# Interface requirements for a minibinder of bacterial holo-[acyl-carrier-protein] synthase

The target was bacterial holo-[acyl-carrier-protein] synthase: MIDIRRIEKTLARHGERFTNRCFTEVERARSDRRAARAASYAKRFAAKEACSKALGTGLSHGVFWRDMGVVNLPGGKPTMQLSGGAATRLQQMTPAGMVCAIHLTITDDYPMAQAFVIIEALARS

The starting design was a 70-residue minibinder: QPLKLPYYAYESEDEYAVSYTPSDEPKEKELAIEILRLVAELFPDAKELAERGIRSIEKGNKVYAHLRRL

The site centred on a target β-sheet. The binder's third strand paired with its edge, from target Ala113 to Ala121, while the binder's second helix lay across its face, around target Phe116. All structures and binding effects described here were computed, and none was measured. Each variant was built on and compared with the best design so far, termed the template. Changes always refer to binder residues.

## The sheet face and the paired strand

On the matter of Ala46→His/Arg52→Tyr/Leu70→Ile, predicted binding improved. Ala46 had touched only target Phe116, whereas His46 also reached target Ala115 and hydrogen-bonded to Thr105 and Gln114. Tyr52 replaced a salt bridge to target Glu120 with a hydrogen bond, and Ile70 added target Phe45 to its hydrophobic contacts. The pose shifted, and fuller packing plausibly helped, although no change was isolated. All three entered the template.

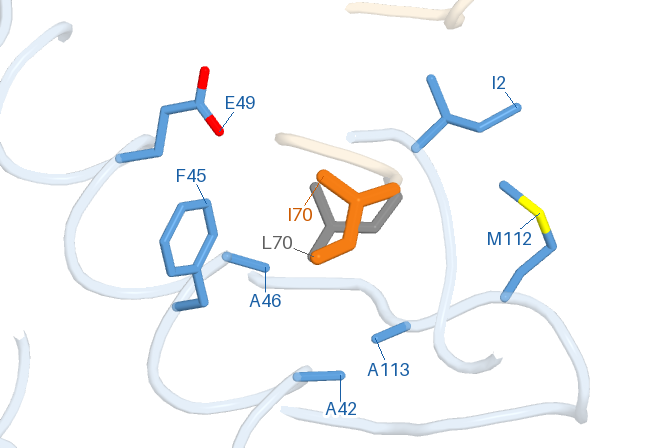
Leu70→Ile near target Ile2, Phe45 and Ala113, with the old side chain gray, the new one orange and target residues blue. Each close-up shows one of several predicted models, with close polar atoms joined by dashes; a bond that most other predictions lack is treated as absent in the text.

The Glu15→Pro/Phe43→Leu/Lys62→Gln variant, set against the template, was a weaker predicted binder. Pro15 lost the salt bridge to target Lys53, and Leu43 only grazed target Gln114, against which the phenyl ring had rested. Gln62 kept the backbone bond to target Ala121. Proline may also have disturbed the binder's second strand.

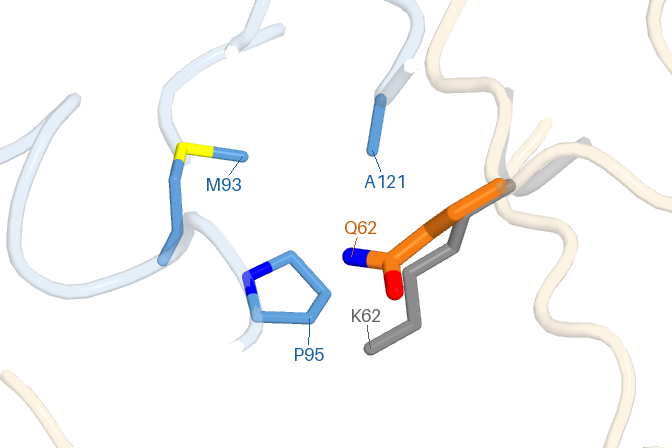
Lys62→Gln beside target Met93, Pro95 and Ala121.

With Glu15→Arg/Ser56→Leu/Ala65→Tyr, the modelled association seemed to deteriorate sharply, and no reliable pose emerged. Arginine reversed the charge facing target Lys53, leucine could not retain the hydrogen bond to target Glu120, and tyrosine probably crowded target Phe116 and Ile118. Any of these could have been responsible.

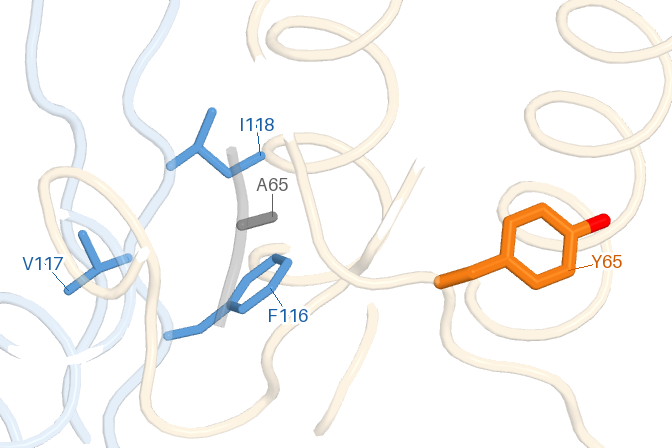
Ala65→Tyr laid onto the earlier pose, with target Phe116, Val117 and Ile118.

Val63→Met/Ile70→Val: essentially no change in predicted binding. Met63 settled against target Ile118 and Glu120, which valine had only brushed. Val70 gained target Met1 but lost Ala42, Phe45 and Ala46. Gains and losses may have cancelled, and the template was kept.

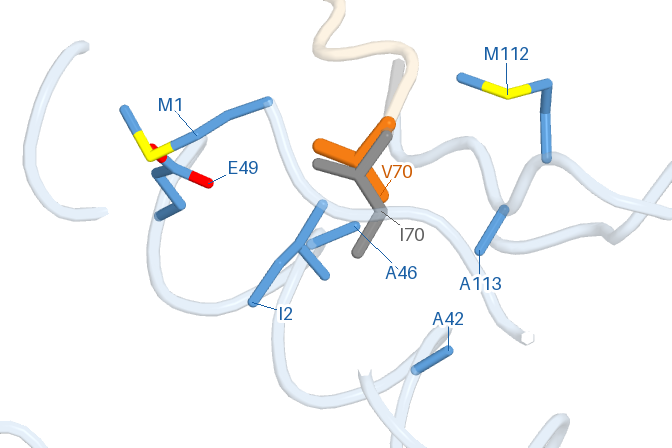
Ile70→Val among target Met1, Ile2, Ala42 and Ala113.

Arg68→Lys was expected to leave the complex about as stable as before, and was not adopted. Lysine preserved both the salt bridge to target Glu49 and the backbone bond to target Ala115, as befits another long, positively charged side chain.

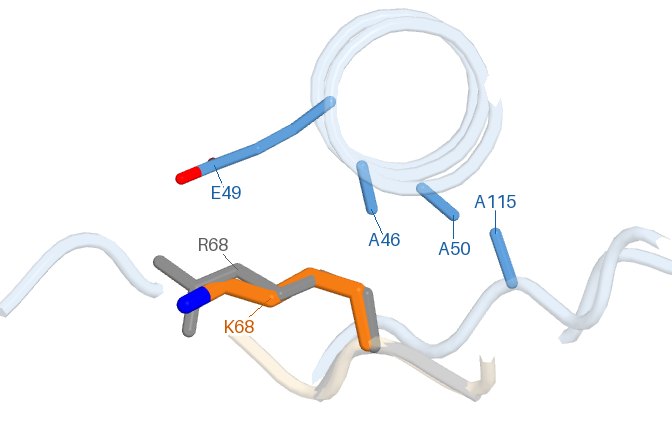
Arg68→Lys beside target Glu49, Ala50 and Ala115.

For Asn61→His/Arg68→His/Ile70→Arg, predicted binding suffered. The binder took a different pose, in which His61 and Arg70 had no stable partners and His68 had left target Glu49 for glancing contacts with Arg21, Phe64 and Trp65. A charged residue was probably ill suited to the hydrophobic pocket that had held Ile70.

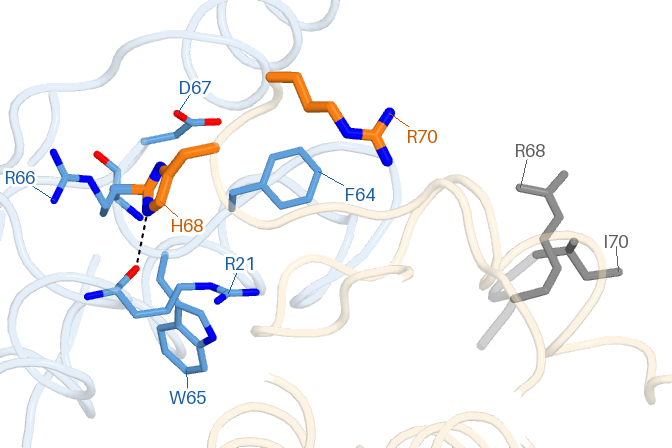
Ile70→Arg and Arg68→His, with the old binder laid onto the new pose near target Arg21, Phe64 and Trp65.

## The helices and adjoining loops

The Phe43→Leu/His46→Glu variant was predicted to bind far more weakly than the template. It could not be placed with confidence. Both changes removed rings that had lain against target Gln114, and glutamate may have put a poorly solvated charge where histidine had bridged target Thr105 and Gln114.

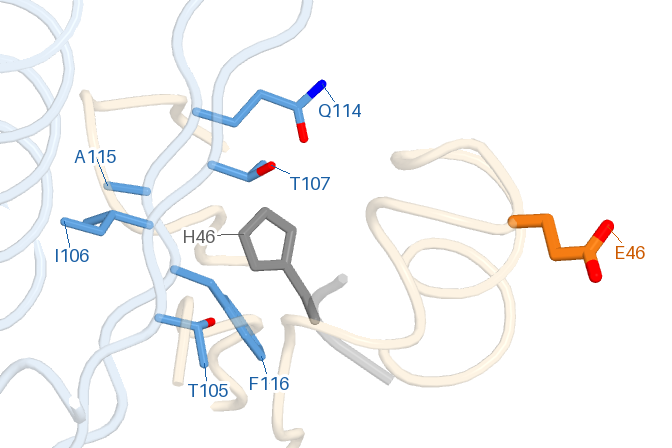
His46→Glu laid onto the earlier pose, with target Thr105, Gln114 and Phe116.

With Leu42→Lys, the modelled association seemed to improve greatly, and the change was carried forward. Neither side chain at this first-helix position made lasting contact with the target. Elsewhere, binder His66 gained target Ala54 and binder Leu67 and Arg68 engaged target Gln114, while the salt bridge to target Lys53 was among the losses. These contacts did not readily explain so large a gain; lysine may simply have suited the binder's surface better.

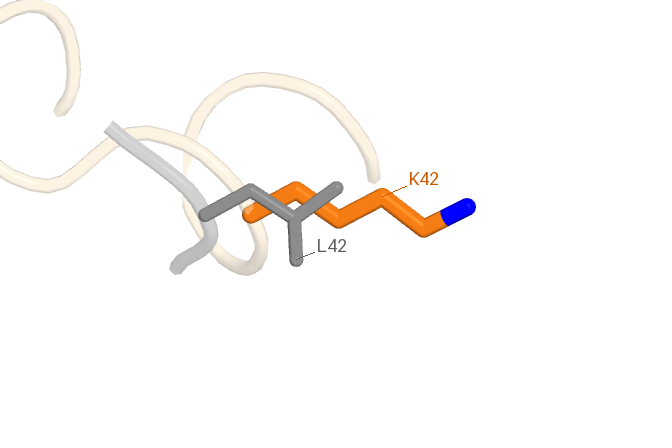
Leu42→Lys, with no target residue close enough to be drawn.

Lys4→Phe/Pro22→Arg/Lys62→Ile: a better predicted binder, and the new template. Phe4 reached target Pro95, where lysine had made no stable contact, and Ile62 added packing against target Ala121. Arg22 only skimmed target Met98. Binder Leu3 also formed a backbone bond with target Gln92, suggesting that nonpolar packing had helped anchor the binder's N-terminus.

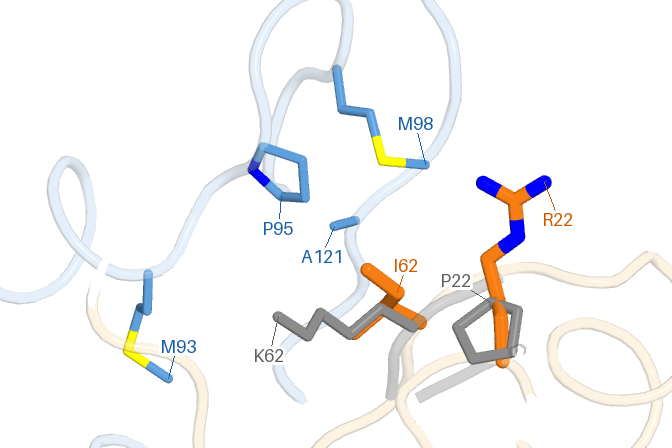
Lys62→Ile and Pro22→Arg with target Pro95, Met98 and Ala121.

## The sheet edge and its flanking surfaces

His66→Lys was expected to weaken the complex greatly. Lysine stayed against target Lys53 but lost target Ala54 and the backbone bond to Val117. The pose shifted, releasing the N-terminal contacts with target Gln92 and Pro95. Repulsion between the two lysines was a plausible cause, as was loss of the ring's fit.

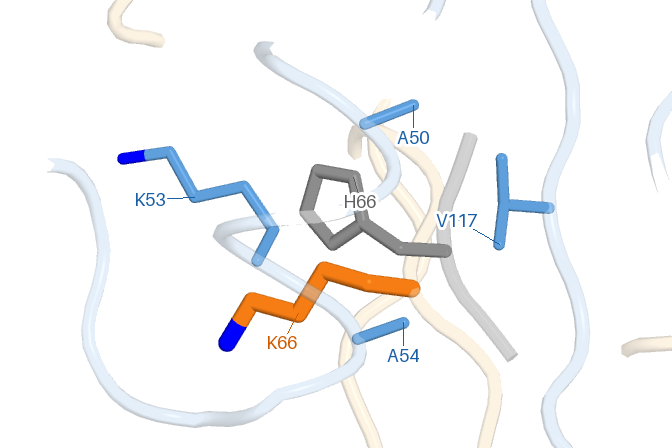
His66→Lys beside target Lys53, Ala54 and Val117.

As for Pro2→Asp/Phe43→Leu/Val63→Leu, predicted binding suffered severely. Leu63 gained packing against target Ile118 and Glu120, but Leu43 lost target Gln114 and Asp2 found no partner. The pose shifted and the N-terminal anchor again came away, losses that apparently outweighed the added packing.

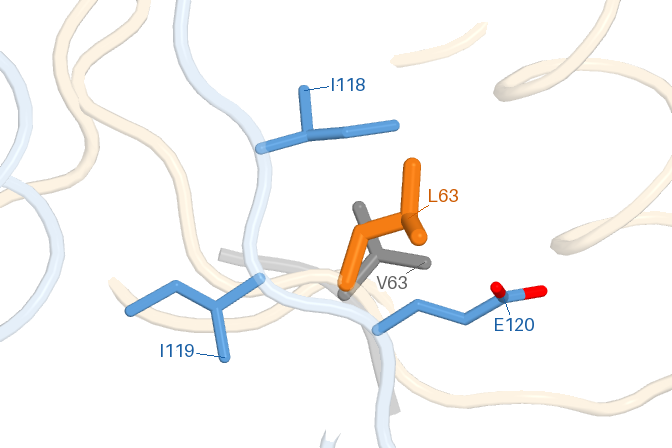
Val63→Leu beside target Ile118, Ile119 and Glu120.

The Leu49→Met/Tyr52→Phe/Leu67→Gly variant, set against the template, was a far weaker predicted binder, with no dependable pose. Leu49 had spanned the target sheet from His103 to Ile118, and methionine may have fitted less well. Phenylalanine lacked the hydroxyl for bonding to target Glu120, while glycine removed a side chain from target Gln114 and Phe116 and probably loosened the strand.

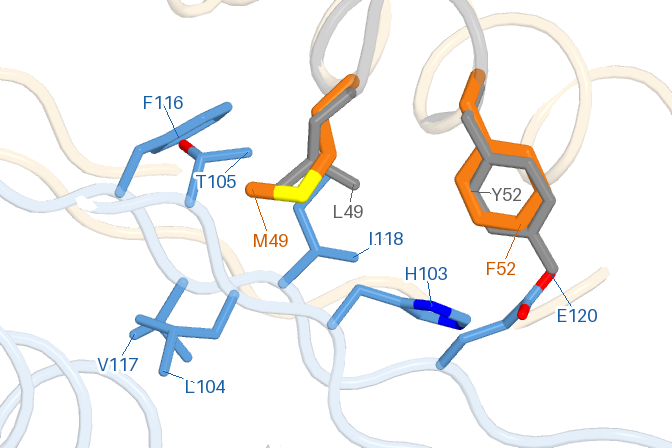
Leu49→Met and Tyr52→Phe with target His103, Phe116, Ile118 and Glu120.

With Pro2→Asn/Leu3→Ile/Arg68→Lys, the modelled association seemed to hold, and the template stood. Asn2 made only marginal contacts, while Ile3 kept the backbone bond to target Gln92 and added Arg89. Lys68 lost the salt bridge to target Glu49 and approached the like-charged Lys53, but its backbone bonded to target Ala115. These exchanges appeared to balance.

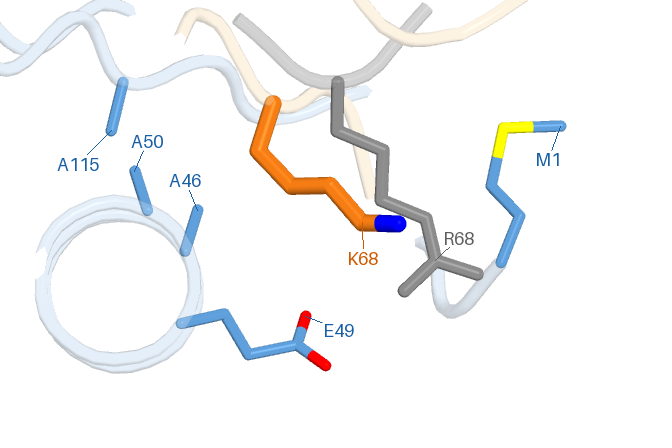
Arg68→Lys with target Met1, Glu49 and Ala115.

Glu15→Asp/Arg68→Lys: a better binder by prediction, and both changes were retained. Neither acid at position 15 held a target contact. Lys68 gave up the salt bridge to target Glu49 and traded backbone bonds with target Met1 and Gln114 for one with Ala115. Binder Leu5, Leu36 and His46 gained target Leu55, Phe116 and Ile106, respectively, although other contacts lapsed. Since variants carrying Lys68 had previously been neutral, Asp15 may have contributed indirectly.

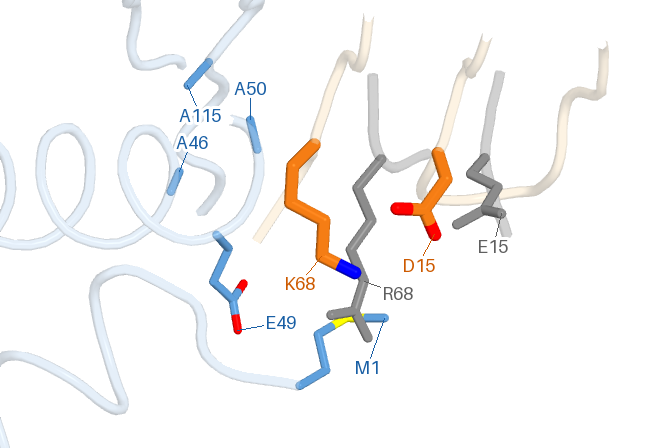
Arg68→Lys and Glu15→Asp with target Met1, Glu49, Ala50 and Ala115.

## The periphery and the central contacts

Ala9→Val/Asp14→Tyr/Ser23→Lys was expected to weaken the complex substantially. Binder positions 9 and 23 remained clear of the target, and Tyr14 lay against target Met1, which aspartate had scarcely reached. The N-terminal contacts with target Gln92 and Pro95 disappeared, for reasons the local contacts did not reveal.

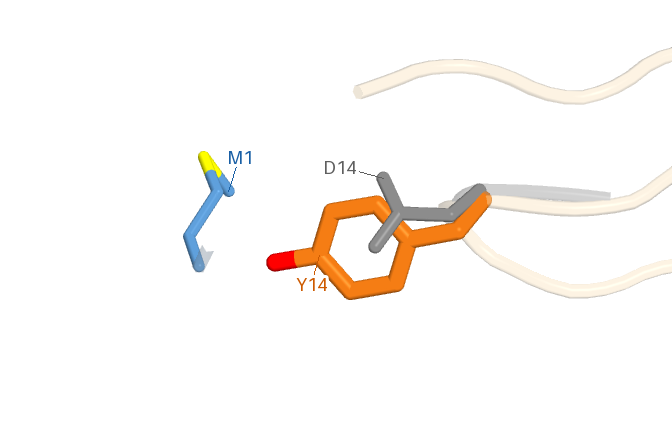
Asp14→Tyr beside target Met1.

In the case of Leu49→Pro/Ala65→Gly/Arg69→Glu, predicted binding suffered heavily, and no trustworthy pose was found. Proline probably disrupted the second helix where it covered target Phe116. Glycine removed a methyl group from against target Ile118, and glutamate reversed the charge beside target Met112 and Gln114.

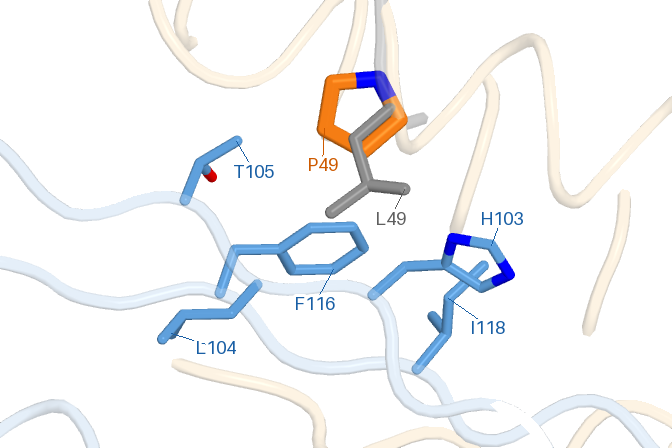
Leu49→Pro with target His103, Thr105, Phe116 and Ile118.

The Leu3→Tyr/His66→Glu variant was a weaker predicted binder than the template. Tyr3 kept its backbone bond to target Gln92 but lost Arg89. Glu66 retained the histidine's contacts, and both it and binder Asp15 formed salt bridges with target Lys53. The added charge pairing was evidently insufficient, though the decline could not be assigned to either change.

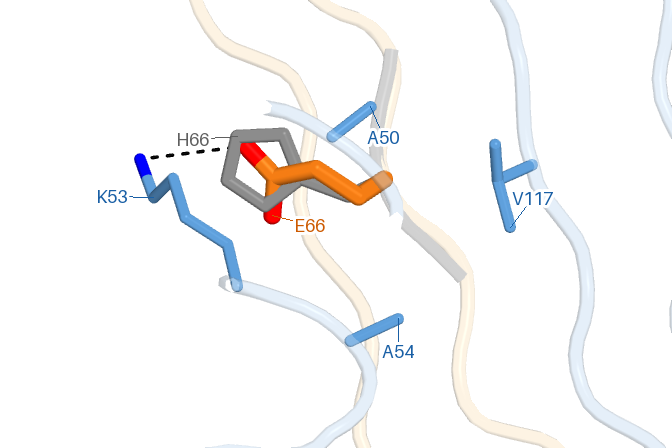
His66→Glu beside target Ala50, Lys53 and Val117.

With Leu36→Phe/Ile62→Lys/Lys68→Ser, the modelled association seemed to deteriorate. Phe36 extended from target Phe116 to Ile118, and Lys62 exchanged packing against target Ala121 for Pro95. Ser68 lost target Glu49, Ala50 and the backbone bond to Ala115, bonding to Gln114 instead. Binder Leu5 and Tyr64 also shed contacts, so reduced coverage of the target's helices may have been the cause.

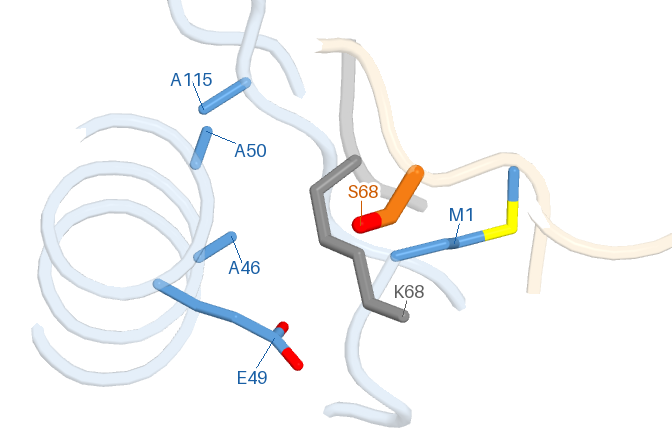
Lys68→Ser with target Glu49, Ala50 and Ala115.

## The interface as a whole

The best design was the Glu15→Asp/Arg68→Lys variant: QPLFLPYYAYESEDDYAVSYTRSDEPKEKELAIEILRLVAEKFPDHKELAEYGIRSIEKGNIVYAHLKRI

Relative to the start it carried Lys4→Phe/Glu15→Asp/Pro22→Arg/Leu42→Lys/Ala46→His/Arg52→Tyr/Lys62→Ile/Arg68→Lys/Leu70→Ile. It was predicted to bind far better, through a confidently modelled interface.

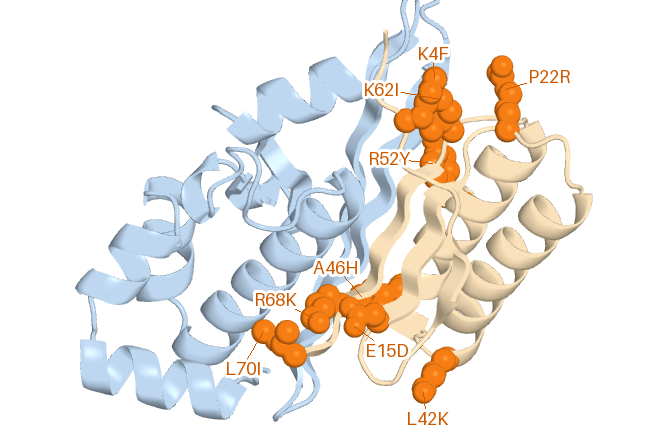
The final complex, with the target pale blue, the binder pale orange and side chains that differ from the start as orange spheres.

The predictions favored a binder strand paired along the target's sheet edge, with small Ala65 against target Ile118, His66 beside target Lys53 and Leu67 over target Phe116. They favored lysine or arginine at binder position 68, near target Glu49, and a branched hydrophobic residue at 70. On the sheet face, the preferred designs combined aromatic Phe43, hydrogen-bonding His46 and Tyr52, and aliphatic Leu49. Nonpolar residues at binder positions 4 and 62 accompanied an anchored N-terminus, and Lys42, outside the interface, gave the only predicted gain traceable to a single change.

The predictions disfavored lysine at binder position 66 most directly. Evidence from combined changes also argued against leucine at 43, glutamate at 46, bulk at 65, arginine at 70, and proline or glycine within the binding helix and strands. Overall, they favored preserved backbone pairing and close packing over additional salt bridges.